Nanobody design against pyridoxamine 5'-phosphate oxidase

The starting design is a 120-residue nanobody (VHH) modelled against pyridoxamine 5'-phosphate oxidase from Anaerosporobacter. All structures and binding outcomes here come from computation, with nothing measured.

Target sequence: MFIKVSEELRKAMNRDDVMKTLTTYNEDGIPHTTTYRSLHINNEGRIEYYDCSRCEPDKQDMLYCMAFHKNVDITVITGEGIQHKITGEVSKALIMGEEFTLARHNMKKYDTESELSAIWIINPQDERINLA

Starting design: QVQLQESGGGLVQPGGSLRLSCTASESLSGFNSVGWYRQISGKERELVARITISGGFTDYSDSVKGRFTITRDNTKNTVYLQMNSLKRGDTAVYYCNARIFLLRGSKDIWGQGTQVTVSS

The predicted pose of the binder on its target:
Amino acid sequence: MFIKVSEELRKAMNRDDVMKTLTTYNEDGIPHTTTYRSLHINNEGRIEYYDCSRCEPDKQDMLYCMAFHKNVDITVITGEGIQHKITGEVSKALIMGEEFTLARHNMKKYDTESELSAIWIINPQDERINLA
Amino acid sequence: QVQLQESGGGLVQPGGSLRLSCTASESLSGFNSVGWYRQISGKERELVARITISGGFTDYSDSVKGRFTITRDNTKNTVYLQMNSLKRGDTAVYYCNARIFLLRGSKDIWGQGTQVTVSS
């Protein structure tokens, strides 16, 4: 079971003036933080982002976190400095199906340098809202 | 190439209403979100309203909350902006934007814009 994220977060994910980051952890517990503009909330209320075939080491960290049940952290910071911090459980990687196929088609149209390898699904477990 | 066509702009008195339409040349399901921006003369283009295609979640700028409503009709590949209680400060060129998330950023597809003028 996962939490329902706030409406404020759903709105923030679509703003032009937000920074959206994912923090993953390797097997030594070392954090790695990457900006993912594609981070968004899907129809089911889960967090998604798009991964590419050349996005190492982020892929290795996500595989590790999923396999060993290490939560990841998502931070969304708005232009006025409101910070949403979400702790999430890595649920699965979509590598086929209707959603993957549509996203891959869009990548081929608009992003000739990269190829979609997975859509990562993250179940939100906790959300905290602070001023940054 | 995906194209966005705006319509519904025009001249209206303060307190009046207009409905803008943005029709896409392809299914809306290919977009992550569609939004309306406006450019007031002498200012940078600013967000007015945005709707996610999946889930239908909306966001509005503070200056239009309670007066403007964004909706979508997936069967017509069209997004609407209902503008009520218009003020002279709403005078601008209004642009439709479709957003597609990519790996390192987003692709923004823009319409050509439609003029809204609020004047007595």

Numbering runs sequentially along each chain, without an antibody scheme. In the binder's CDR3, F101 lies against target S38, H40 and Y50, while L103 sits among target Y50, D51, C52, M107 and S114. Binder I100, L102, K107 and I109 gather around target Y110, and binder R99 forms a salt bridge with target D16. In CDR1, E26 pairs with target K109, and in CDR2, F57 and D59 rest on target R10 and K11. Each round edits the best design so far, called the incumbent.

Round 1. G55T+L102M leaves predicted affinity about the same, and the starting design stays. In CDR2, T55 only grazes target R10, I41, N42 and N43. In CDR3, methionine meets target M107 and Y110 as leucine does, although binder I100 loses contact with target N106. One flexible hydrophobic side chain appears able to stand in for another here.

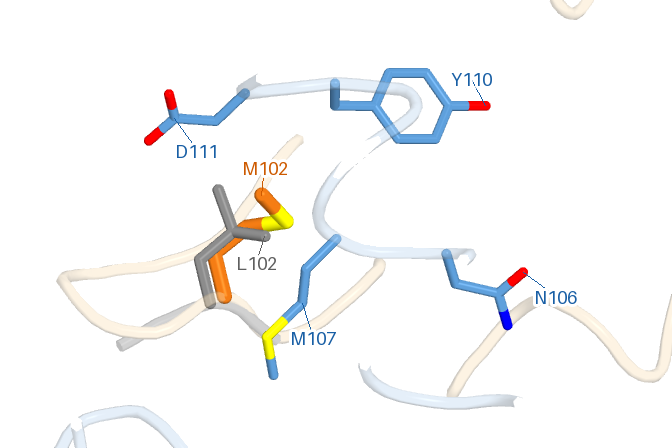
L102M, with the old side chain in gray, the new one in orange, and target N106, M107, Y110 and D111 in blue. Only one of the repeated predictions is pictured each time, with dashes for its possible hydrogen bonds; the text follows the consensus of the predictions, so the two can differ.

Round 2. With R50Y, the modelled interaction gets stronger, and the edit is kept. Arginine at this CDR2 position hardly reaches target N14, whereas tyrosine packs against it. The ring probably offers the asparagine amide a broader, more rigid surface. The gain comes even though binder Y37 loses its hydrogen bond to target D16.

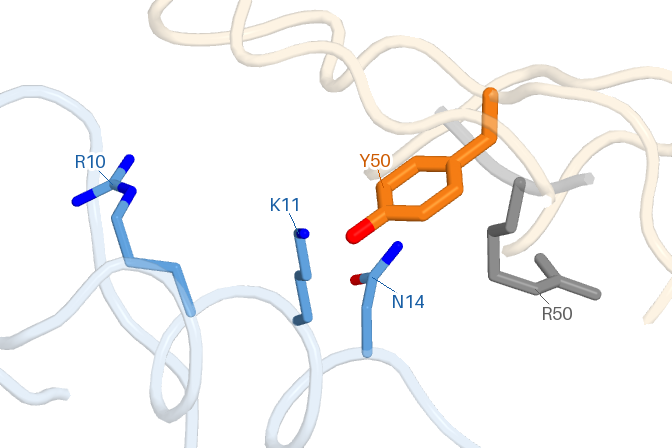
R50Y beside target R10, K11 and N14.

Round 3. S29K increases predicted affinity and joins the incumbent. The short CDR1 serine only brushes target L102, while lysine lays its chain against that leucine and forms a salt bridge with target E98. These contacts may contribute, but others shift too: binder Q1 and F31 meet target Y110, and the backbone of binder G30 loses its hydrogen bond to target N106.

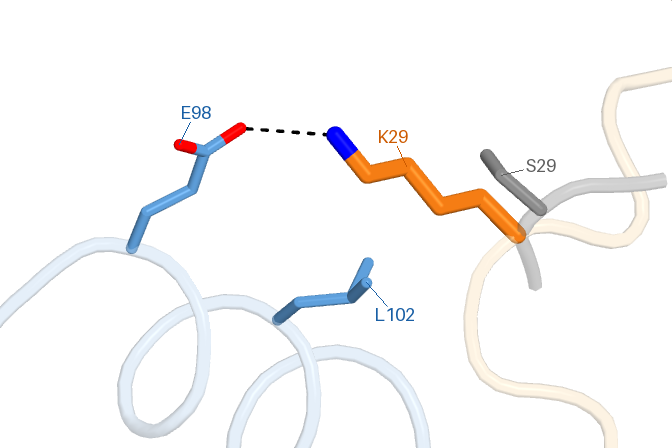
S29K with target E98 and L102.

Round 4. I100T+R104M is predicted to destabilize the complex, so both CDR3 edits are dropped. T100 trades packing on target N106 for a hydrogen bond and also touches target Y110. M104 gives up arginine's salt bridge to target E113 and hydrogen bond to target S114, and merely skims target R37. Losing those polar contacts is a plausible cost, but neither edit is tested alone.

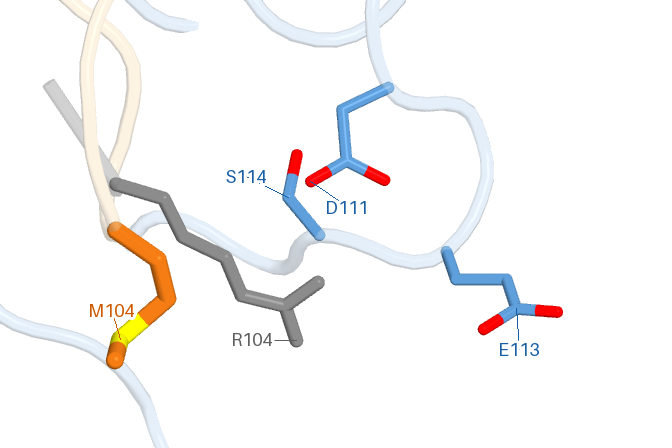
R104M near target D111, E113 and S114.

Round 5. Predicted affinity falls with G30L+N32L, and the incumbent stands. Beforehand, binder G30 lies lightly against target L102 and N106, and binder N32 against target N14 and H40. The edited nanobody cannot be placed reliably, so there are no new contacts to explain the result. Replacing glycine might restrict the shape of CDR1, but that is conjecture.

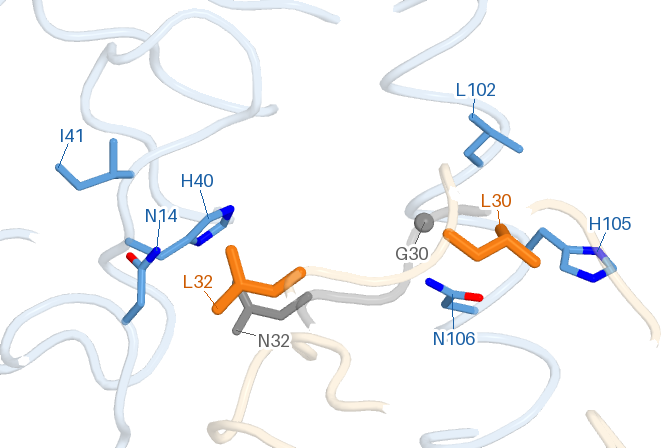
G30L+N32L with target N14, H40, I41, L102, H105 and N106.

Round 6. K29S+L103A is predicted to be harmless but brings no gain, and neither edit is kept. Serine gives up the salt bridge to target E98, and alanine retains only target C52 and M107 from leucine's pocket. Meanwhile, binder G30, I100 and F101 regain contacts with target N106, Y110 and S38, respectively. These may compensate, and neither the lysine nor a large residue at 103 appears indispensable.

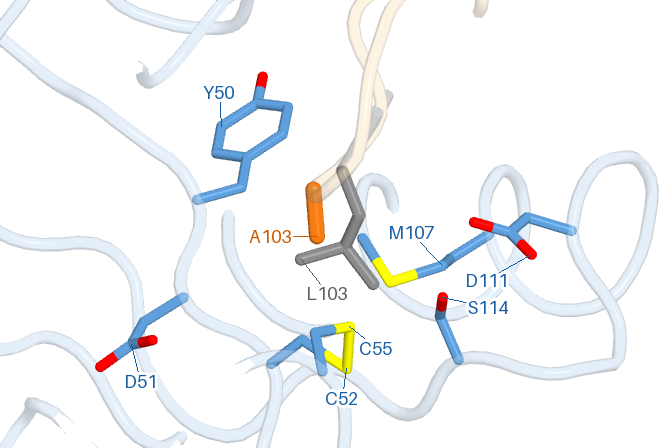
L103A among target Y50, D51, C52, C55, M107, D111 and S114.

Round 7. L102S makes the modelled interaction weaker and is discarded. This CDR3 leucine touches target M107, Y110 and D111, and serine keeps only D111. A small polar side chain probably covers the methionine and the aromatic ring poorly. Farther away, the salt bridge between binder D59 and target K11 also disappears.

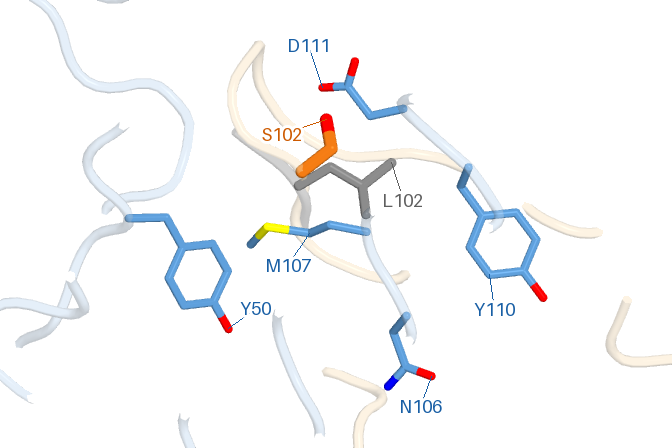
L102S with target Y50, N106, M107, Y110 and D111.

Round 8. F101L+L103F is predicted to stabilize the complex, and both edits carry forward. L101 keeps the contact with target H40 and adds target S38. F103 retains all of leucine's partners and extends to target D111 and E115, while binder G30 and N32 hydrogen-bond to target N106 and Y50. The ring may fill its pocket more completely, although the gain can only be assigned to the pair.

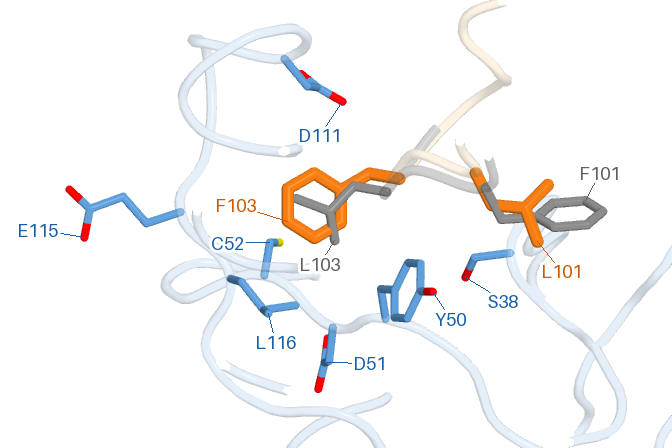
F101L+L103F among target S38, Y50, D51, C52, D111, E115 and L116.

Round 9. With N32Y+G55S, predicted affinity rises, giving a new incumbent. Binder position 32 exchanges a hydrogen bond to target Y50 for packing against target N14 and H40. In CDR2, serine settles against target N43, which glycine scarcely reaches. Closer surface contact at either site could account for the improvement.

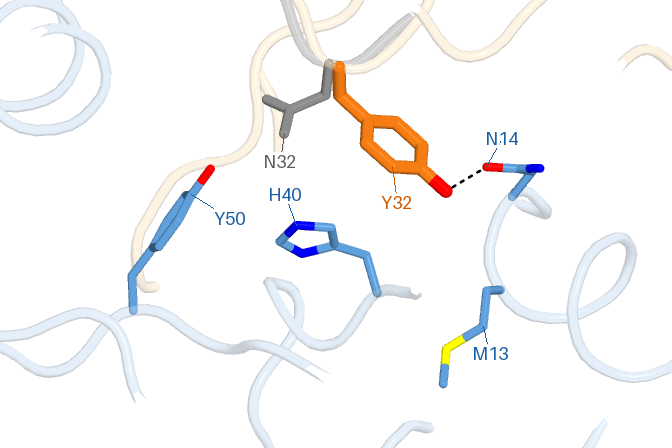
N32Y beside target M13, N14, H40 and Y50.

Round 10. L102F sharply decreases predicted affinity, so leucine stays. Despite its size, phenylalanine contacts only target M107, losing target Y110 and D111. The salt bridge from binder K29 to target E98 breaks as well. Taken with the serine and methionine variants, this suggests a site that suits a medium-sized hydrophobic chain and accommodates a rigid ring poorly.

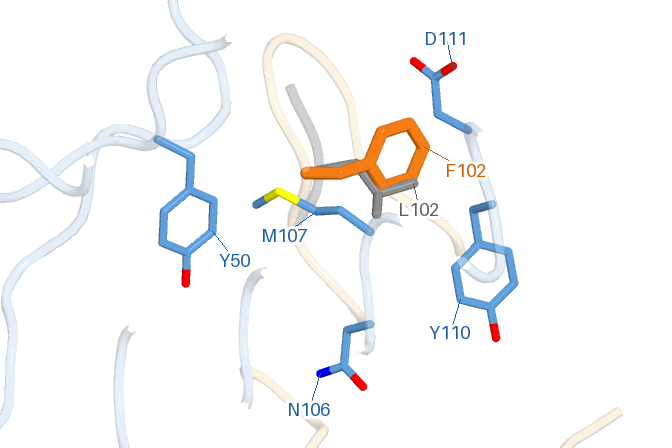
L102F with target Y50, N106, M107, Y110 and D111.

Round 11. G105Y+D108N is predicted to be helpful, and both CDR3 edits enter the incumbent. Where glycine only grazes target R37, tyrosine hydrogen-bonds to the backbone of target Y110. Binder D108 sits close to the similarly negative target D16, and asparagine removes that repulsion while keeping nearly the same shape. Binder L102 also gains contact with target N106. Either edit, or both, could be responsible.

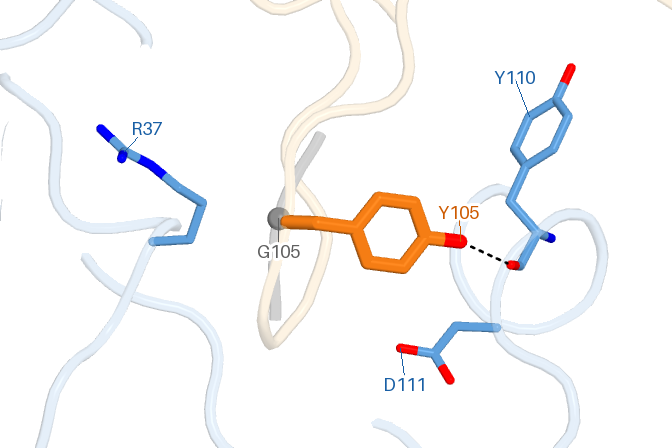
G105Y near target R37, Y110 and D111.

Round 12. After S106L, the modelled interaction is essentially unchanged, and serine is retained. Serine at this CDR3 position makes only glancing contact with target D16 and R37, and leucine just skims D16. Although binder L101 picks up target Y50, the added hydrophobic side chain seems to find little to cover.

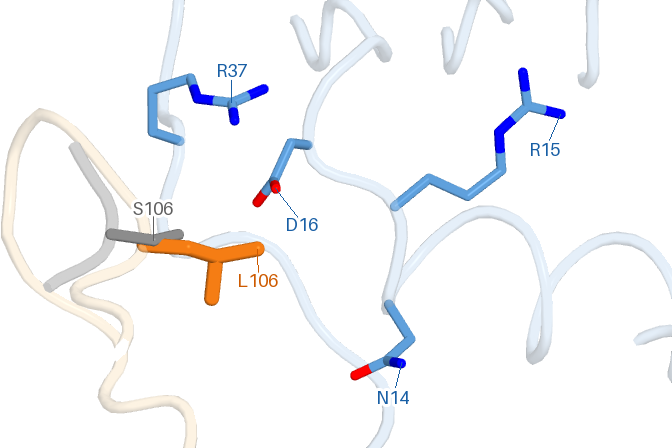
S106L beside target N14, R15, D16 and R37.

Round 13. Y105Q holds predicted affinity about level, so the incumbent keeps tyrosine. Glutamine loses the hydrogen bond to the backbone of target Y110 and only brushes target R37. That bond therefore seems dispensable. The gain in round 11 may owe more to neutralizing binder D108, or simply to replacing glycine.

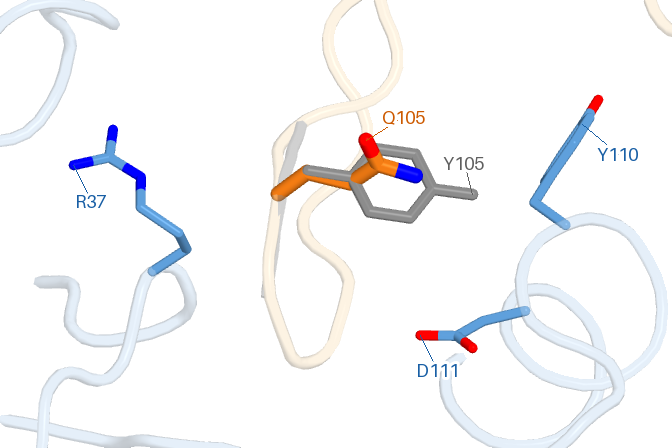
Y105Q with target R37, Y110 and D111.

Round 14. R99K strengthens the modelled interaction and is adopted. Both side chains form a salt bridge from CDR3 to target D16. Arginine also hydrogen-bonds to the backbone of target N14, whereas lysine packs against that residue. The slimmer lysine may fit better where binder Y32 and Y50 already meet target N14, while preserving the charge pair.

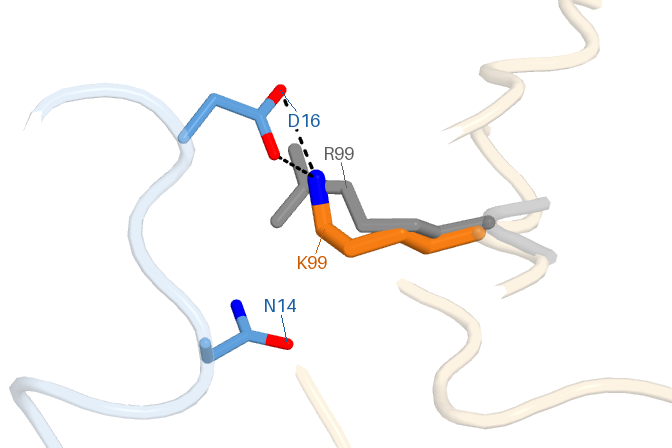
R99K beside target N14 and D16.

Round 15. L102F+S106R is predicted to be harmful, and neither edit is retained. Arginine replaces serine's hydrogen bond to target D16 with a salt bridge and bonds to the backbone of target M13 and N14, but it also approaches the positive target K20. F102 keeps target M107 and Y110 but loses target N106, as does binder I100. Binder K29 again parts from target E98. Round 10 makes phenylalanine the likelier cause, while the effect of arginine alone remains unknown.

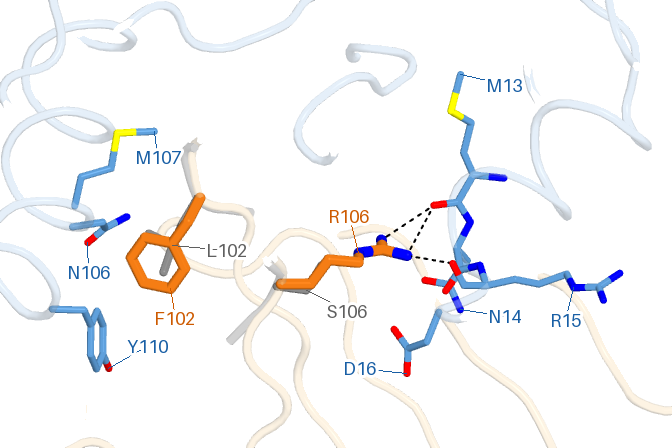
L102F+S106R with target M13, N14, R15, D16, N106, M107 and Y110.

The best design overall is the incumbent from round 14, carrying S29K+N32Y+R50Y+G55S+R99K+F101L+L103F+G105Y+D108N. Its predicted affinity is far higher than that of the starting design, and its interface is modelled with confidence.

Final design: QVQLQESGGGLVQPGGSLRLSCTASESLKGFYSVGWYRQISGKERELVAYITISSGFTDYSDSVKGRFTITRDNTKNTVYLQMNSLKRGDTAVYYCNAKILLFRYSKNIWGQGTQVTVSS

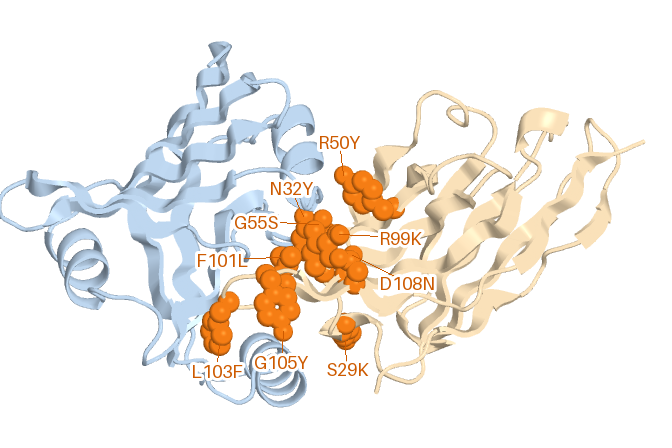
The whole final complex, with the target in pale blue, the binder in pale orange and the side chains that differ from the start as orange spheres.

Against this target, the predictions favor a hydrophobic CDR3 core with carefully matched shapes. Binder I100 and L102 cover the target helix bearing N106, M107 and Y110. Position 102 is particularly sensitive: leucine suits it, methionine appears tolerated, and serine and especially phenylalanine are best avoided. Leucine at 101 and phenylalanine at 103 are favored together, with the ring in the pocket around target Y50, C52 and M107.

Around target N14 and D16, the models prefer tyrosine at binder position 50 and lysine at 99. Tyrosine at 32, serine at 55 and neutral asparagine at 108 each belong to a favorable pair of edits, and an acidic side chain near target D16 is probably a liability. In CDR1, the favored design matches charges, with binder E26 facing target K109 and binder K29 facing target E98.

Binder positions 105 and 106 appear more permissive, accepting glutamine and leucine, respectively, with little predicted change. The predictions disfavor G30L+N32L and I100T+R104M as pairs, so the cautious choice is to keep binder G30, I100 and R104.